The target is a bacterial pyridoxamine 5'-phosphate oxidase family protein.

Target sequence: MLEPKLIEILTTPPDAAVAIATQGRGGAHLVNSWNSYIEVYEGDKLLVPVGRMEQTEKNLREDPRILVTICHRDVEGWHYKGTGFLIRGEGVFVKEGPPYEIIKGRFPWARAALVIKVGEVEQTL

Starting minibinder sequence: SEEERERAENAEELQDAVYLLANLAGFTDKDFGLEPARDRVSYISRRASPDDTELQSKLSRAKALIAQMEQVAESPNIDDAELERLARQAESI

Modelled complex:
């Protein structure tokens, strides 16, 4: 089950950028999403709608490790307003099944869902 | 043509499943990697023309490999060396 503060970031407007990193042969590759785009699935997974993310997909085929970072200025942190998280996990792209159907229902433009199985979660602010 | 497009899509989707199998040893949760590959092979199997003999041969090999990997992954003490051996066989599909 994901930490309540992380859920708060994912559900608090306005939109905050999410960075998603994967490991490729030529080094790290980063793409962005938004906190409001992310669905929590089965208590330990994050679903992200995929538009392009072609290099991300290629990287995950060879190495499933994924890093996600997000900060939100309006969510209370340890000492100040503003908090963030580093998430380590494993990712796969899916183009059928319930995670895909959930994502496709909200985002008709999505070609796939990125399913992130969350391993470690670290609050950073 | 529509037939050529569908055949190309099936081949591409099977290759995606093969990539997952070839990298399965890199997953901490083996079932998280196997499930999408199994689902994709099943989806393609329902749509593939029986006349596409190359695809049917690859589907048969993928199904056999998935079954072997599932058996290894069900062990309480996963034999990582055996799983790596099977993952390398996936590269030849």
């Amino acid at each position: 089950m994901l930490e309540p503060k992380l859920i708060e970031i994912l559900t608090t407007p306005p939109d905050a950028a999410v960075a998603i990193a994967t490991q490729g042969r030529g080094g790290a590759h980063l793409v962005n999403s938004w906190n409001s785009y992310i669905e929590v699935y089965e208590g330990d997974k994050l679903l992200v709608p995929v538009g392009r993310m072609e290099q991300t997909e290629k990287n995950l085929r060879e190495d499933p490790r994924i890093l996600v970072t997000i900060c939100h200025r309006d969510v209370e942190g340890w000492h100040y307003k503003g908090t963030g998280f580093l998430i380590r996990g494993e990712g796969v792209f899916v183009k059928e099944g319930p995670p895909y159907e959930i994502i496709k229902g909200r985002f008709p433009w999505a070609r796939a869902a990125l399913v992130i199985k969350v391993g470690e979660v670290e609050q950073t602010l | 043509s529509e037939e050529e497009r569908e055949r190309a899509e099936n081949a591409e989707e099977l290759q995606d499943a093969v990539y997952l199998l070839a990298n399965l040893a890199g997953f901490t949760d083996k079932d998280f990697g196997l499930e999408p590959a199994r689902d994709r092979v099943s989806y393609i199997s329902r749509r593939a023309s029986p006349d596409d003999t190359e695809l049917q041969s690859k589907l048969s090999r993928a199904k056999a490999l998935i079954a072997q990997m599932e058996q290894v992954a069900e062990s309480p003490n996963i034999d990582d060396a055996e799983l790596e051996r099977l993952a390398r066989q996936a590269e030849s599909i």

Every structure and binding effect I describe is computed rather than measured.

## Mutant 1

We begin with three binder edits: p.Asn23Arg, p.Phe32Val and p.Ile44Leu. Asn23 rests against the target's Glu62, while Ile44 makes no steady contact. Phe32, in helix 2, lies across the target's Lys45, Glu90, Gly91, Val92, Val115 and Lys117.

The way I see it, this trio is a predicted loss for binding, and we keep the starting design. No reliable bound structure emerges. Valine may be too small to cover that patch, though the edits cannot be separated.

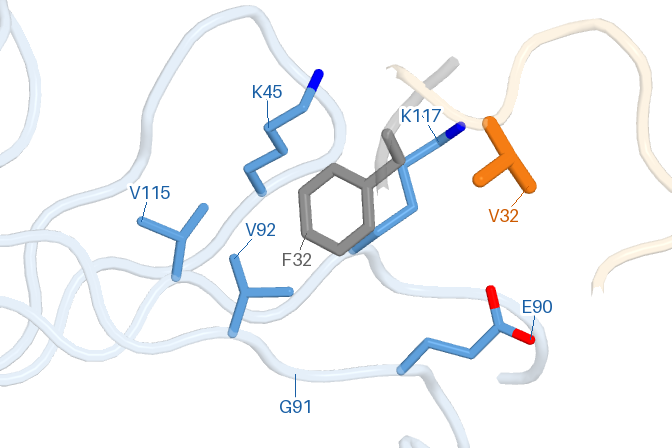
Binder edit p.Phe32Val is laid onto the earlier pose, old side chain gray and new orange, with target residues including Val92 and Val115 in blue. The close-ups each come from a single predicted structure, whose polar contacts are dashed; the text counts only contacts that most of the models share.

## Mutant 2

Next come p.Tyr19His, p.Leu20Ser and p.Phe27Trp. In helix 1, Tyr19 leans on the target's Arg61 and Leu20 grazes its Val92. Phe27, in the following loop, meets the target's Pro64, Glu90 and Val92.

Should these edits be adopted, the target is expected to be held more weakly, so we leave them. The binder's placement becomes uncertain. Shrinking two side chains while enlarging a third may spoil the fit.

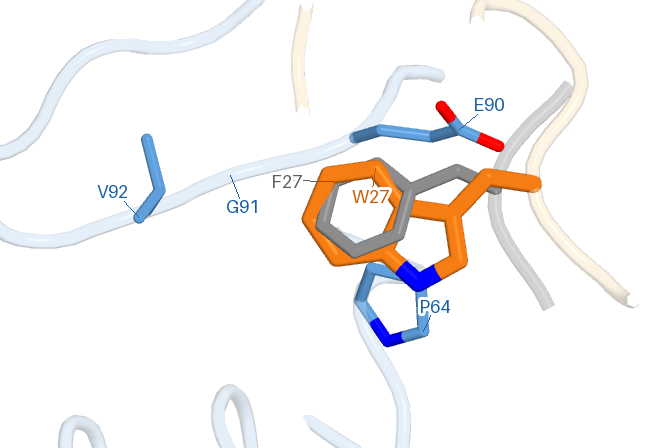
Edit p.Phe27Trp is shown with target Pro64, Glu90, Gly91 and Val92.

## Mutant 3

Here we try p.Ala22Ser, p.Gly26Lys and p.Thr28Glu. Ala22 has no lasting contact, Gly26 brushes the target's Pro64 and Glu90, and Thr28 hydrogen-bonds to that Glu90 through both backbone and side chain.

Carrying these edits, the binder is greatly improved in predicted binding and becomes the best design so far. Lys26 hydrogen-bonds to the backbone of target Glu62 and lies against Pro64. Glu28 keeps only the backbone bond to target Glu90, binder Asp29 adds another, and Ser22 stays uninvolved. I suspect the helix end and loop are better anchored, but no edit earns sole credit.

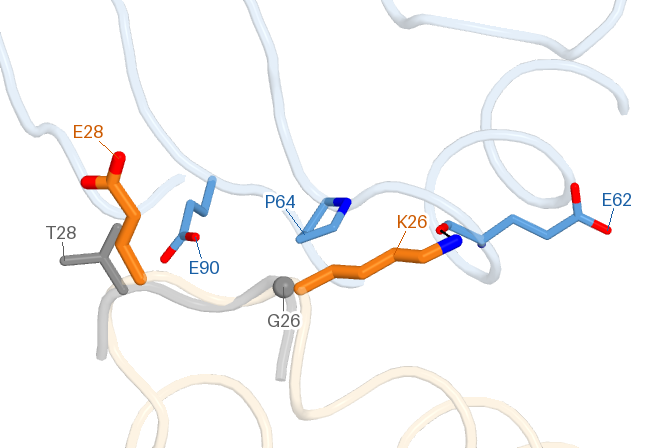
Edits p.Gly26Lys and p.Thr28Glu appear with target Glu62, Pro64 and Glu90.

## Mutant 4

Now consider p.Glu9Arg, at a helix 1 position with no steady target contact.

By the model's reckoning, this mutant is a stronger binder than the best design so far, and takes its place. Arg9 makes no steady contact either, so contacts do not explain the gain. Reversing the charge might help at longer range.

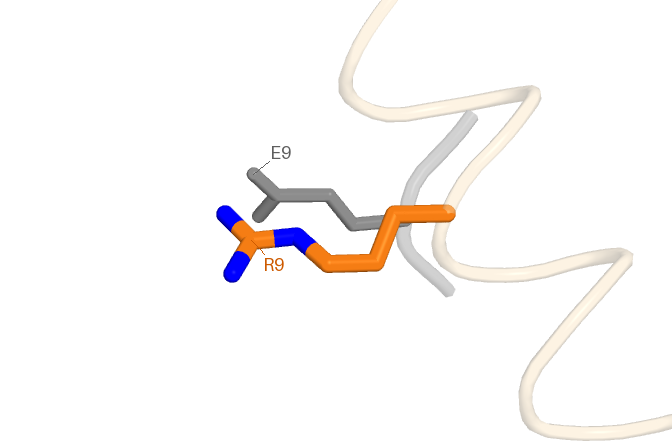
Edit p.Glu9Arg has no target residue close enough to be drawn.

## Mutant 5

This mutant combines p.Leu20Trp, p.Phe27Met and p.Phe32Gln. All three original residues reach the target's Val92, Leu20 only lightly.

Its predicted affinity, set against the best design so far, comes out far behind, and we discard it. The model cannot place it confidently. Flexible methionine and polar glutamine may be poor substitutes for flat, nonpolar rings, and tryptophan may crowd the site.

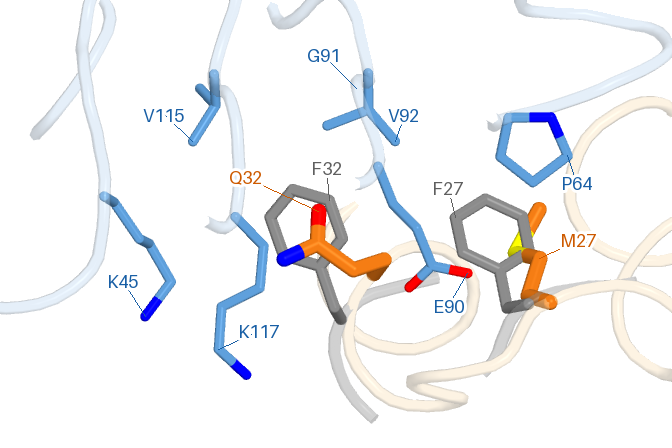
Edits p.Phe32Gln and p.Phe27Met are laid onto the earlier pose near target Pro64, Val92 and Val115.

## Mutant 6

Take p.Tyr43Asn, which replaces a helix 2 ring resting on the target's Glu96.

The way I read the prediction, this is a non-event for binding, and it is not kept. Asn43 only skims target Glu96, suggesting that the ring's contact contributes little.

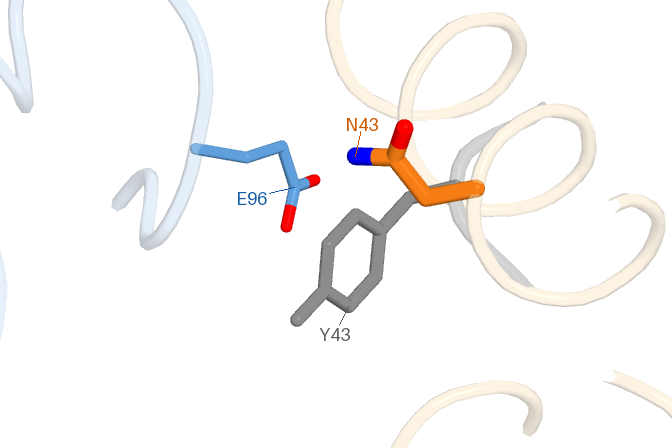
Edit p.Tyr43Asn is shown beside target Glu96.

## Mutant 7

We turn to p.Tyr19Glu, p.Glu28Asn and p.Phe32Ile. Tyr19 contacts the target's Arg61, Glu28's backbone bonds to its Glu90, and Phe32 covers its strands around Val92 and Val115.

Should we adopt these, the target is predicted to be held much more weakly, so we do not. No dependable pose is found. Isoleucine stays nonpolar, but its branched shape may not replace a ring, and the other edits could matter too.

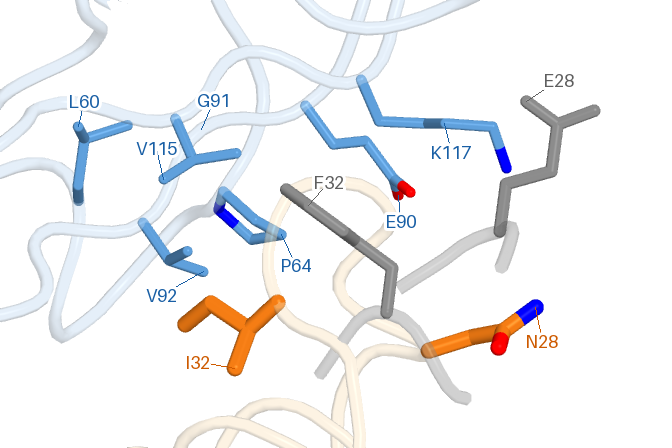
Edits p.Phe32Ile and p.Glu28Asn are overlaid on the earlier pose near target Glu90, Val92 and Val115.

## Mutant 8

Here p.Glu13Leu and p.Arg40Ile accompany p.Tyr43Asn. Glu13 has no steady contact. Arg40 and Tyr43 both lie against the target's Glu96, with Arg40 also forming a salt bridge.

Carrying all three, the binder is greatly improved in modelled binding and becomes the best design so far. Leu13 nestles against target Lys95, whose long hydrocarbon stem suits a nonpolar neighbor. Ile40 loses contact, but Asn43 hydrogen-bonds to target Glu96 and binder Arg47 takes over the salt bridge. Binder Asp16 loses its bridge to target Arg61. Since p.Tyr43Asn alone changed little, the gain probably needs one or both of its companions.

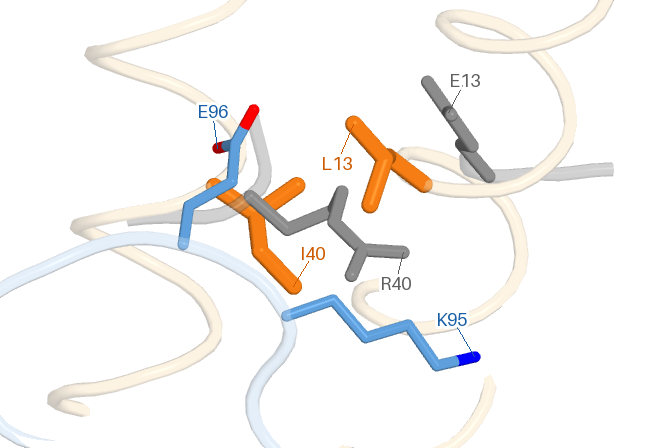
Edits p.Arg40Ile and p.Glu13Leu appear with target Lys95 and Glu96.

## Mutant 9

Now we have p.Leu13Arg, p.Lys26Asn and p.Arg47His. Leu13 touches the target's Lys95, Lys26 engages its Glu62 backbone and Pro64, and Arg47 pairs with its Glu96.

By the model's reckoning, this mutant binds about as well as the best design so far, which stays. His47 loses contact, but Arg13 now bridges to target Glu96, perhaps compensating. Asn26 preserves the lysine's contacts, so positive charge seems dispensable there. Binder Asn23 gains a hydrogen bond to the backbone of target Leu60 and settles against Arg61.

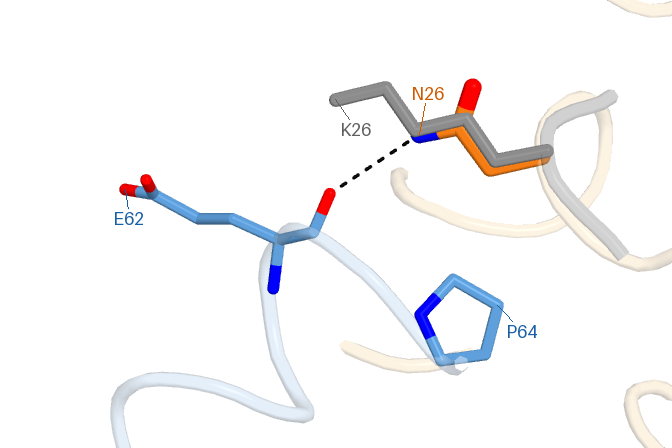
Edit p.Lys26Asn is shown with target Glu62 and Pro64.

## Mutant 10

The edits are p.Asp16Ser, p.Tyr19Arg and p.Phe27Thr. Asp16 forms a salt bridge with the target's Lys95, though near its like-charged Glu57. Tyr19 meets target Arg61, and Phe27 sits between target Pro64 and Val92.

The computed affinity comes out far behind, and we drop this mutant. Its binding mode is unresolved. Plausibly it suffers from losing a charge pair and two rings while pointing an arginine toward target Arg61.

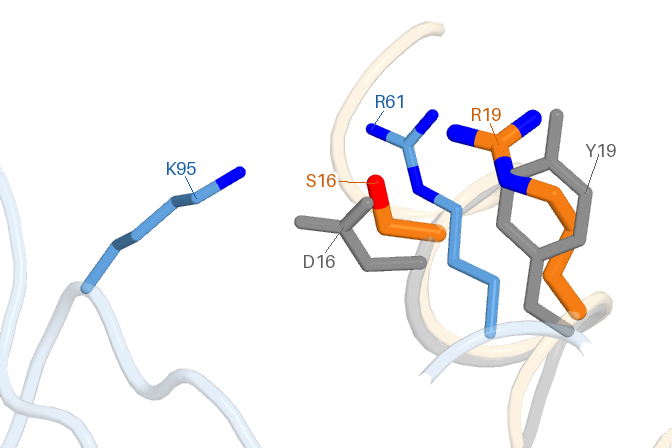
Edits p.Asp16Ser and p.Tyr19Arg are laid onto the earlier pose beside target Arg61 and Lys95.

## Mutant 11

Consider p.Tyr19Phe, p.Phe27Tyr and p.Glu28Asp. The original residues contact, respectively, the target's Arg61, its Pro64, Glu90 and Val92, and its Glu90 through the backbone.

As I see it, these edits are a predicted loss for binding, and none is kept. Phe19 still meets target Arg61, but Tyr27 loses target Val92. Asp28 keeps the backbone bond while bringing its negative charge close to target Glu90. That lost packing and added repulsion may outweigh two gains: binder Arg9 bonds to the backbone of target Lys95, and binder Asp16 regains target Arg61.

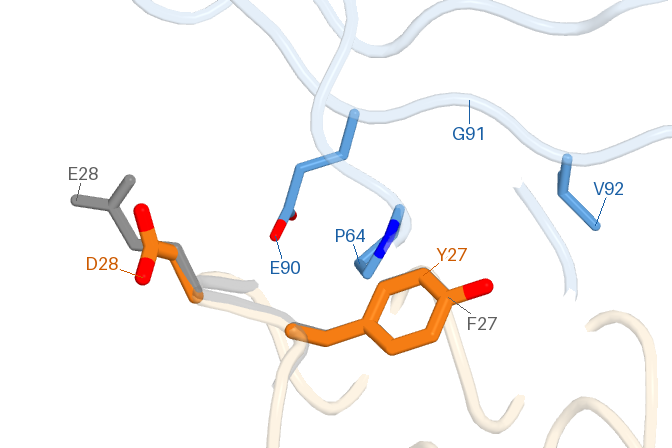
Edits p.Phe27Tyr and p.Glu28Asp appear with target Pro64, Glu90, Gly91 and Val92.

## Mutant 12

Next are p.Asn23Glu, p.Lys26Ile and p.Phe32Glu. Asn23 and Lys26 hydrogen-bond to the target's backbone at Arg61 and Glu62 respectively, while Phe32 spreads over its strands.

Should these be adopted, the target is expected to be held far more weakly, so we pass. No convincing complex forms in the model. Isoleucine has no side-chain hydrogen-bond donor, and the new glutamates could repel target Glu62 and Glu90.

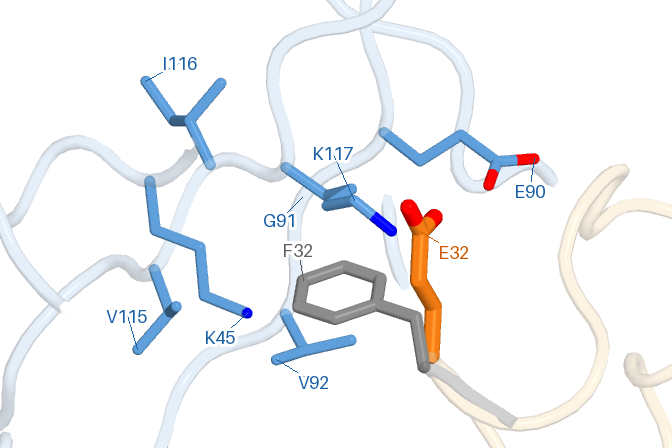
Edit p.Phe32Glu is overlaid on the earlier pose near target Lys45, Glu90, Val92 and Lys117.

## Mutant 13

We come to p.Asp16Pro, p.Lys26Gly and p.Glu28Phe. Those positions currently engage the target's Lys95, its Glu62 and Pro64, and its Glu90, in that order.

Carrying these edits, the binder is severely impaired in predicted binding, and we set it aside. Its position is uncertain. Proline may disrupt helix 1, and glycine gives up the lysine's reach to the target.

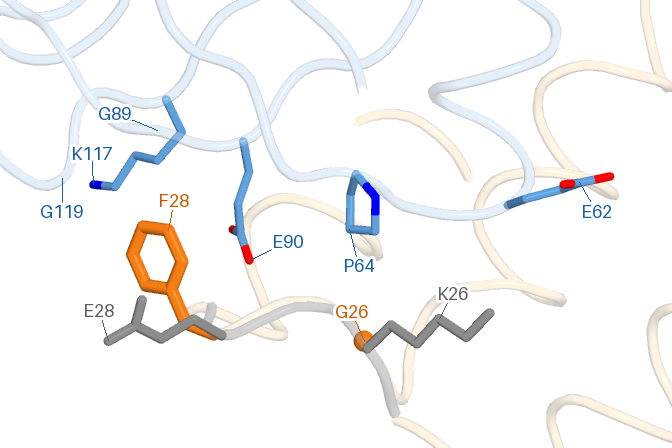
Edits p.Glu28Phe and p.Lys26Gly are shown with target residues including Glu62, Pro64 and Glu90.

## Mutant 14

This mutant brings p.Tyr19Asp, p.Glu28Arg and p.Asp29Thr. Tyr19 rests on the target's Arg61. Glu28 and Asp29 make backbone bonds to its Glu90, and Asp29 pairs with its Lys117.

By the model's reckoning, this is a much weaker binder than the best design so far, which stays. No pose is trustworthy. Threonine cannot maintain the salt bridge, and opposite charges at positions 19 and 28 apparently do not rescue the combination.

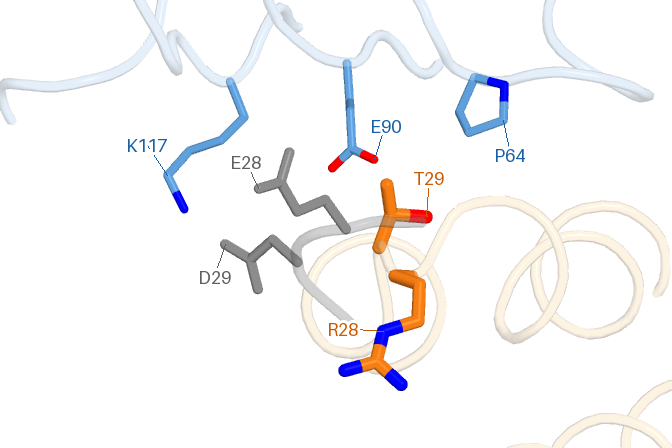
Edits p.Asp29Thr and p.Glu28Arg are laid onto the earlier pose near target Pro64, Glu90 and Lys117.

## Mutant 15

Here are p.Leu20Arg, p.Lys26Glu and p.Phe27Trp. Leu20 now sits against the target's Val92, Lys26 bonds to its Glu62 backbone, and Phe27 touches its Pro64, Glu90 and Val92.

The predicted affinity comes out far behind, so we keep none of them. The model finds no secure placement. Arginine may put charge on a nonpolar spot, glutamate cannot readily donate the lysine's hydrogen bond, and tryptophan may be too bulky.

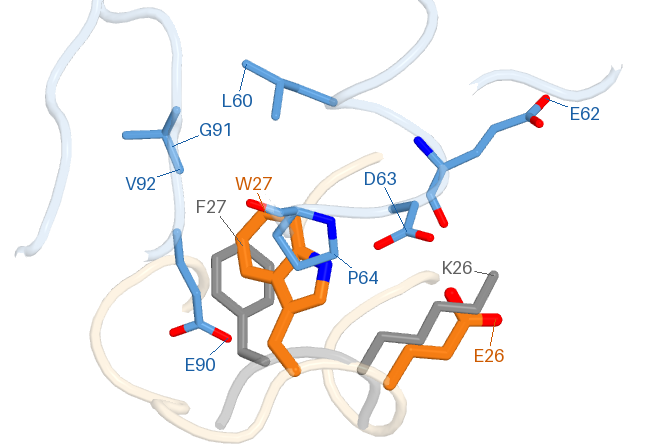
Edits p.Phe27Trp and p.Lys26Glu are overlaid on the earlier pose near target Glu62, Pro64 and Val92.

## Mutant 16

Take p.Asp16Tyr alone. Asp16 lies near the target's Glu57 and pairs with its Lys95.

The way I see it, this edit is a large predicted loss for binding, and we reject it. Tyr16 lies against target Arg61 and Phe93 and hydrogen-bonds to the Phe93 backbone. Yet the salt bridge disappears, and binder Leu13 loses target Lys95 too. I infer that holding this lysine is worth more than the new contacts.

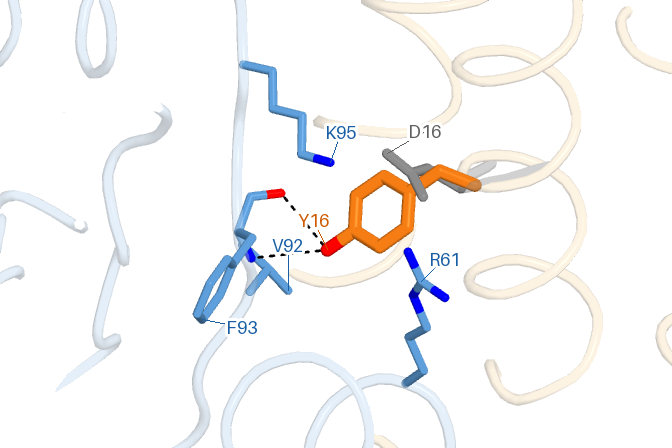
Edit p.Asp16Tyr appears with target Arg61, Val92, Phe93 and Lys95.

## Mutant 17

Now try p.Tyr19His, p.Glu28Ala and p.Phe32Ile. The originals meet the target's Arg61, its Glu90 and its patch around Val92 and Val115, respectively.

Should these be adopted, the predicted hold on the target is much weaker, so we decline them. The bound arrangement is unclear. Alanine can still make a backbone bond, so I suspect the ring replacements, without being able to isolate them.

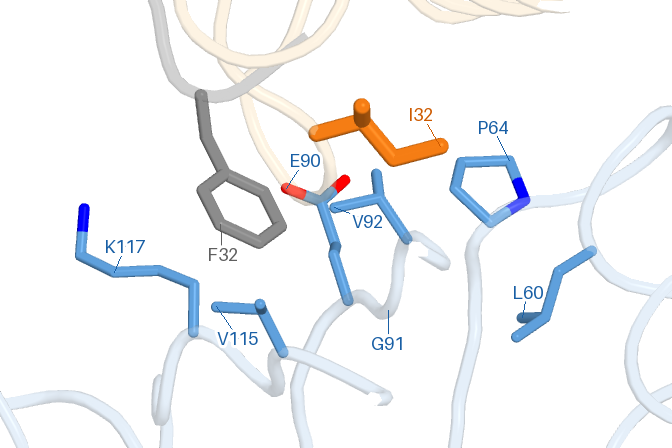
Edit p.Phe32Ile is laid onto the earlier pose near target Gly91, Val92, Val115 and Lys117.

## Mutant 18

We have p.Lys26Ser, p.Phe27His and p.Asp29Met. Lys26 and Phe27 share the target's Pro64, Lys26 also bonds to its Glu62, and Asp29 engages its Glu90 and Lys117.

Carrying these edits, the binder is heavily impaired in computed binding, and they are dropped. It cannot be positioned reliably. Serine may be too short, histidine too polar, and methionine lacks the charge for a salt bridge.

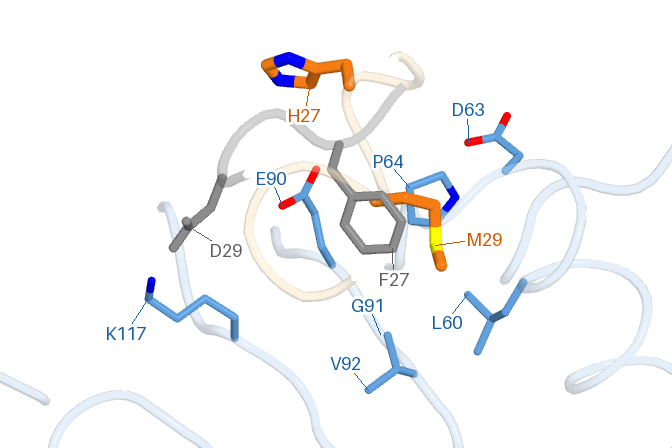
Edits p.Phe27His and p.Asp29Met are overlaid on the earlier pose near target Pro64, Glu90, Val92 and Lys117.

## What this target wants

The overall best is mutant 8, carrying p.Glu9Arg, p.Glu13Leu, p.Ala22Ser, p.Gly26Lys, p.Thr28Glu, p.Arg40Ile and p.Tyr43Asn. It is predicted to bind far better than the start, with a confidently modelled interface.

Final sequence: SEEERERARNAELLQDAVYLLSNLAKFEDKDFGLEPARDIVSNISRRASPDDTELQSKLSRAKALIAQMEQVAESPNIDDAELERLARQAESI

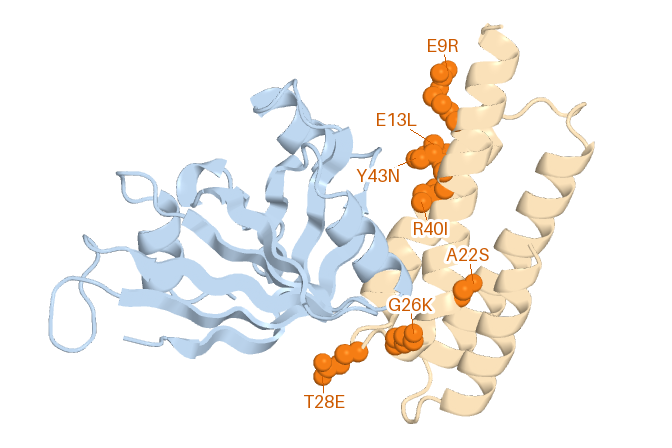
The final complex shows the target in pale blue, the binder in pale orange and the changed side chains as orange spheres.

The predictions favor a nonpolar center, with binder Leu20, Phe27 and Phe32 gathered around target Val92, and an aromatic ring at binder position 19 against target Arg61. Every mutant altering these residues falls behind, although each also carries other edits.

Around that center, they favor hydrogen-bond donors at binder positions 23 and 26 for the target's backbone at Arg61 and Glu62, with lysine or asparagine serving at 26. Binder positions 28 and 29 hold target Glu90 through their backbones. Binder Asp29 pairs with target Lys117, and binder Asp16 with target Lys95, which binder Leu13 also covers. Target Glu96 seems to accept an arginine from several positions, while arginine at binder position 9 helps for reasons the contacts leave open.

The predictions argue against replacing the central phenylalanines, bringing negative charge close to target Glu90, and trading the Asp16 salt bridge for a bulky ring, even one that makes new contacts.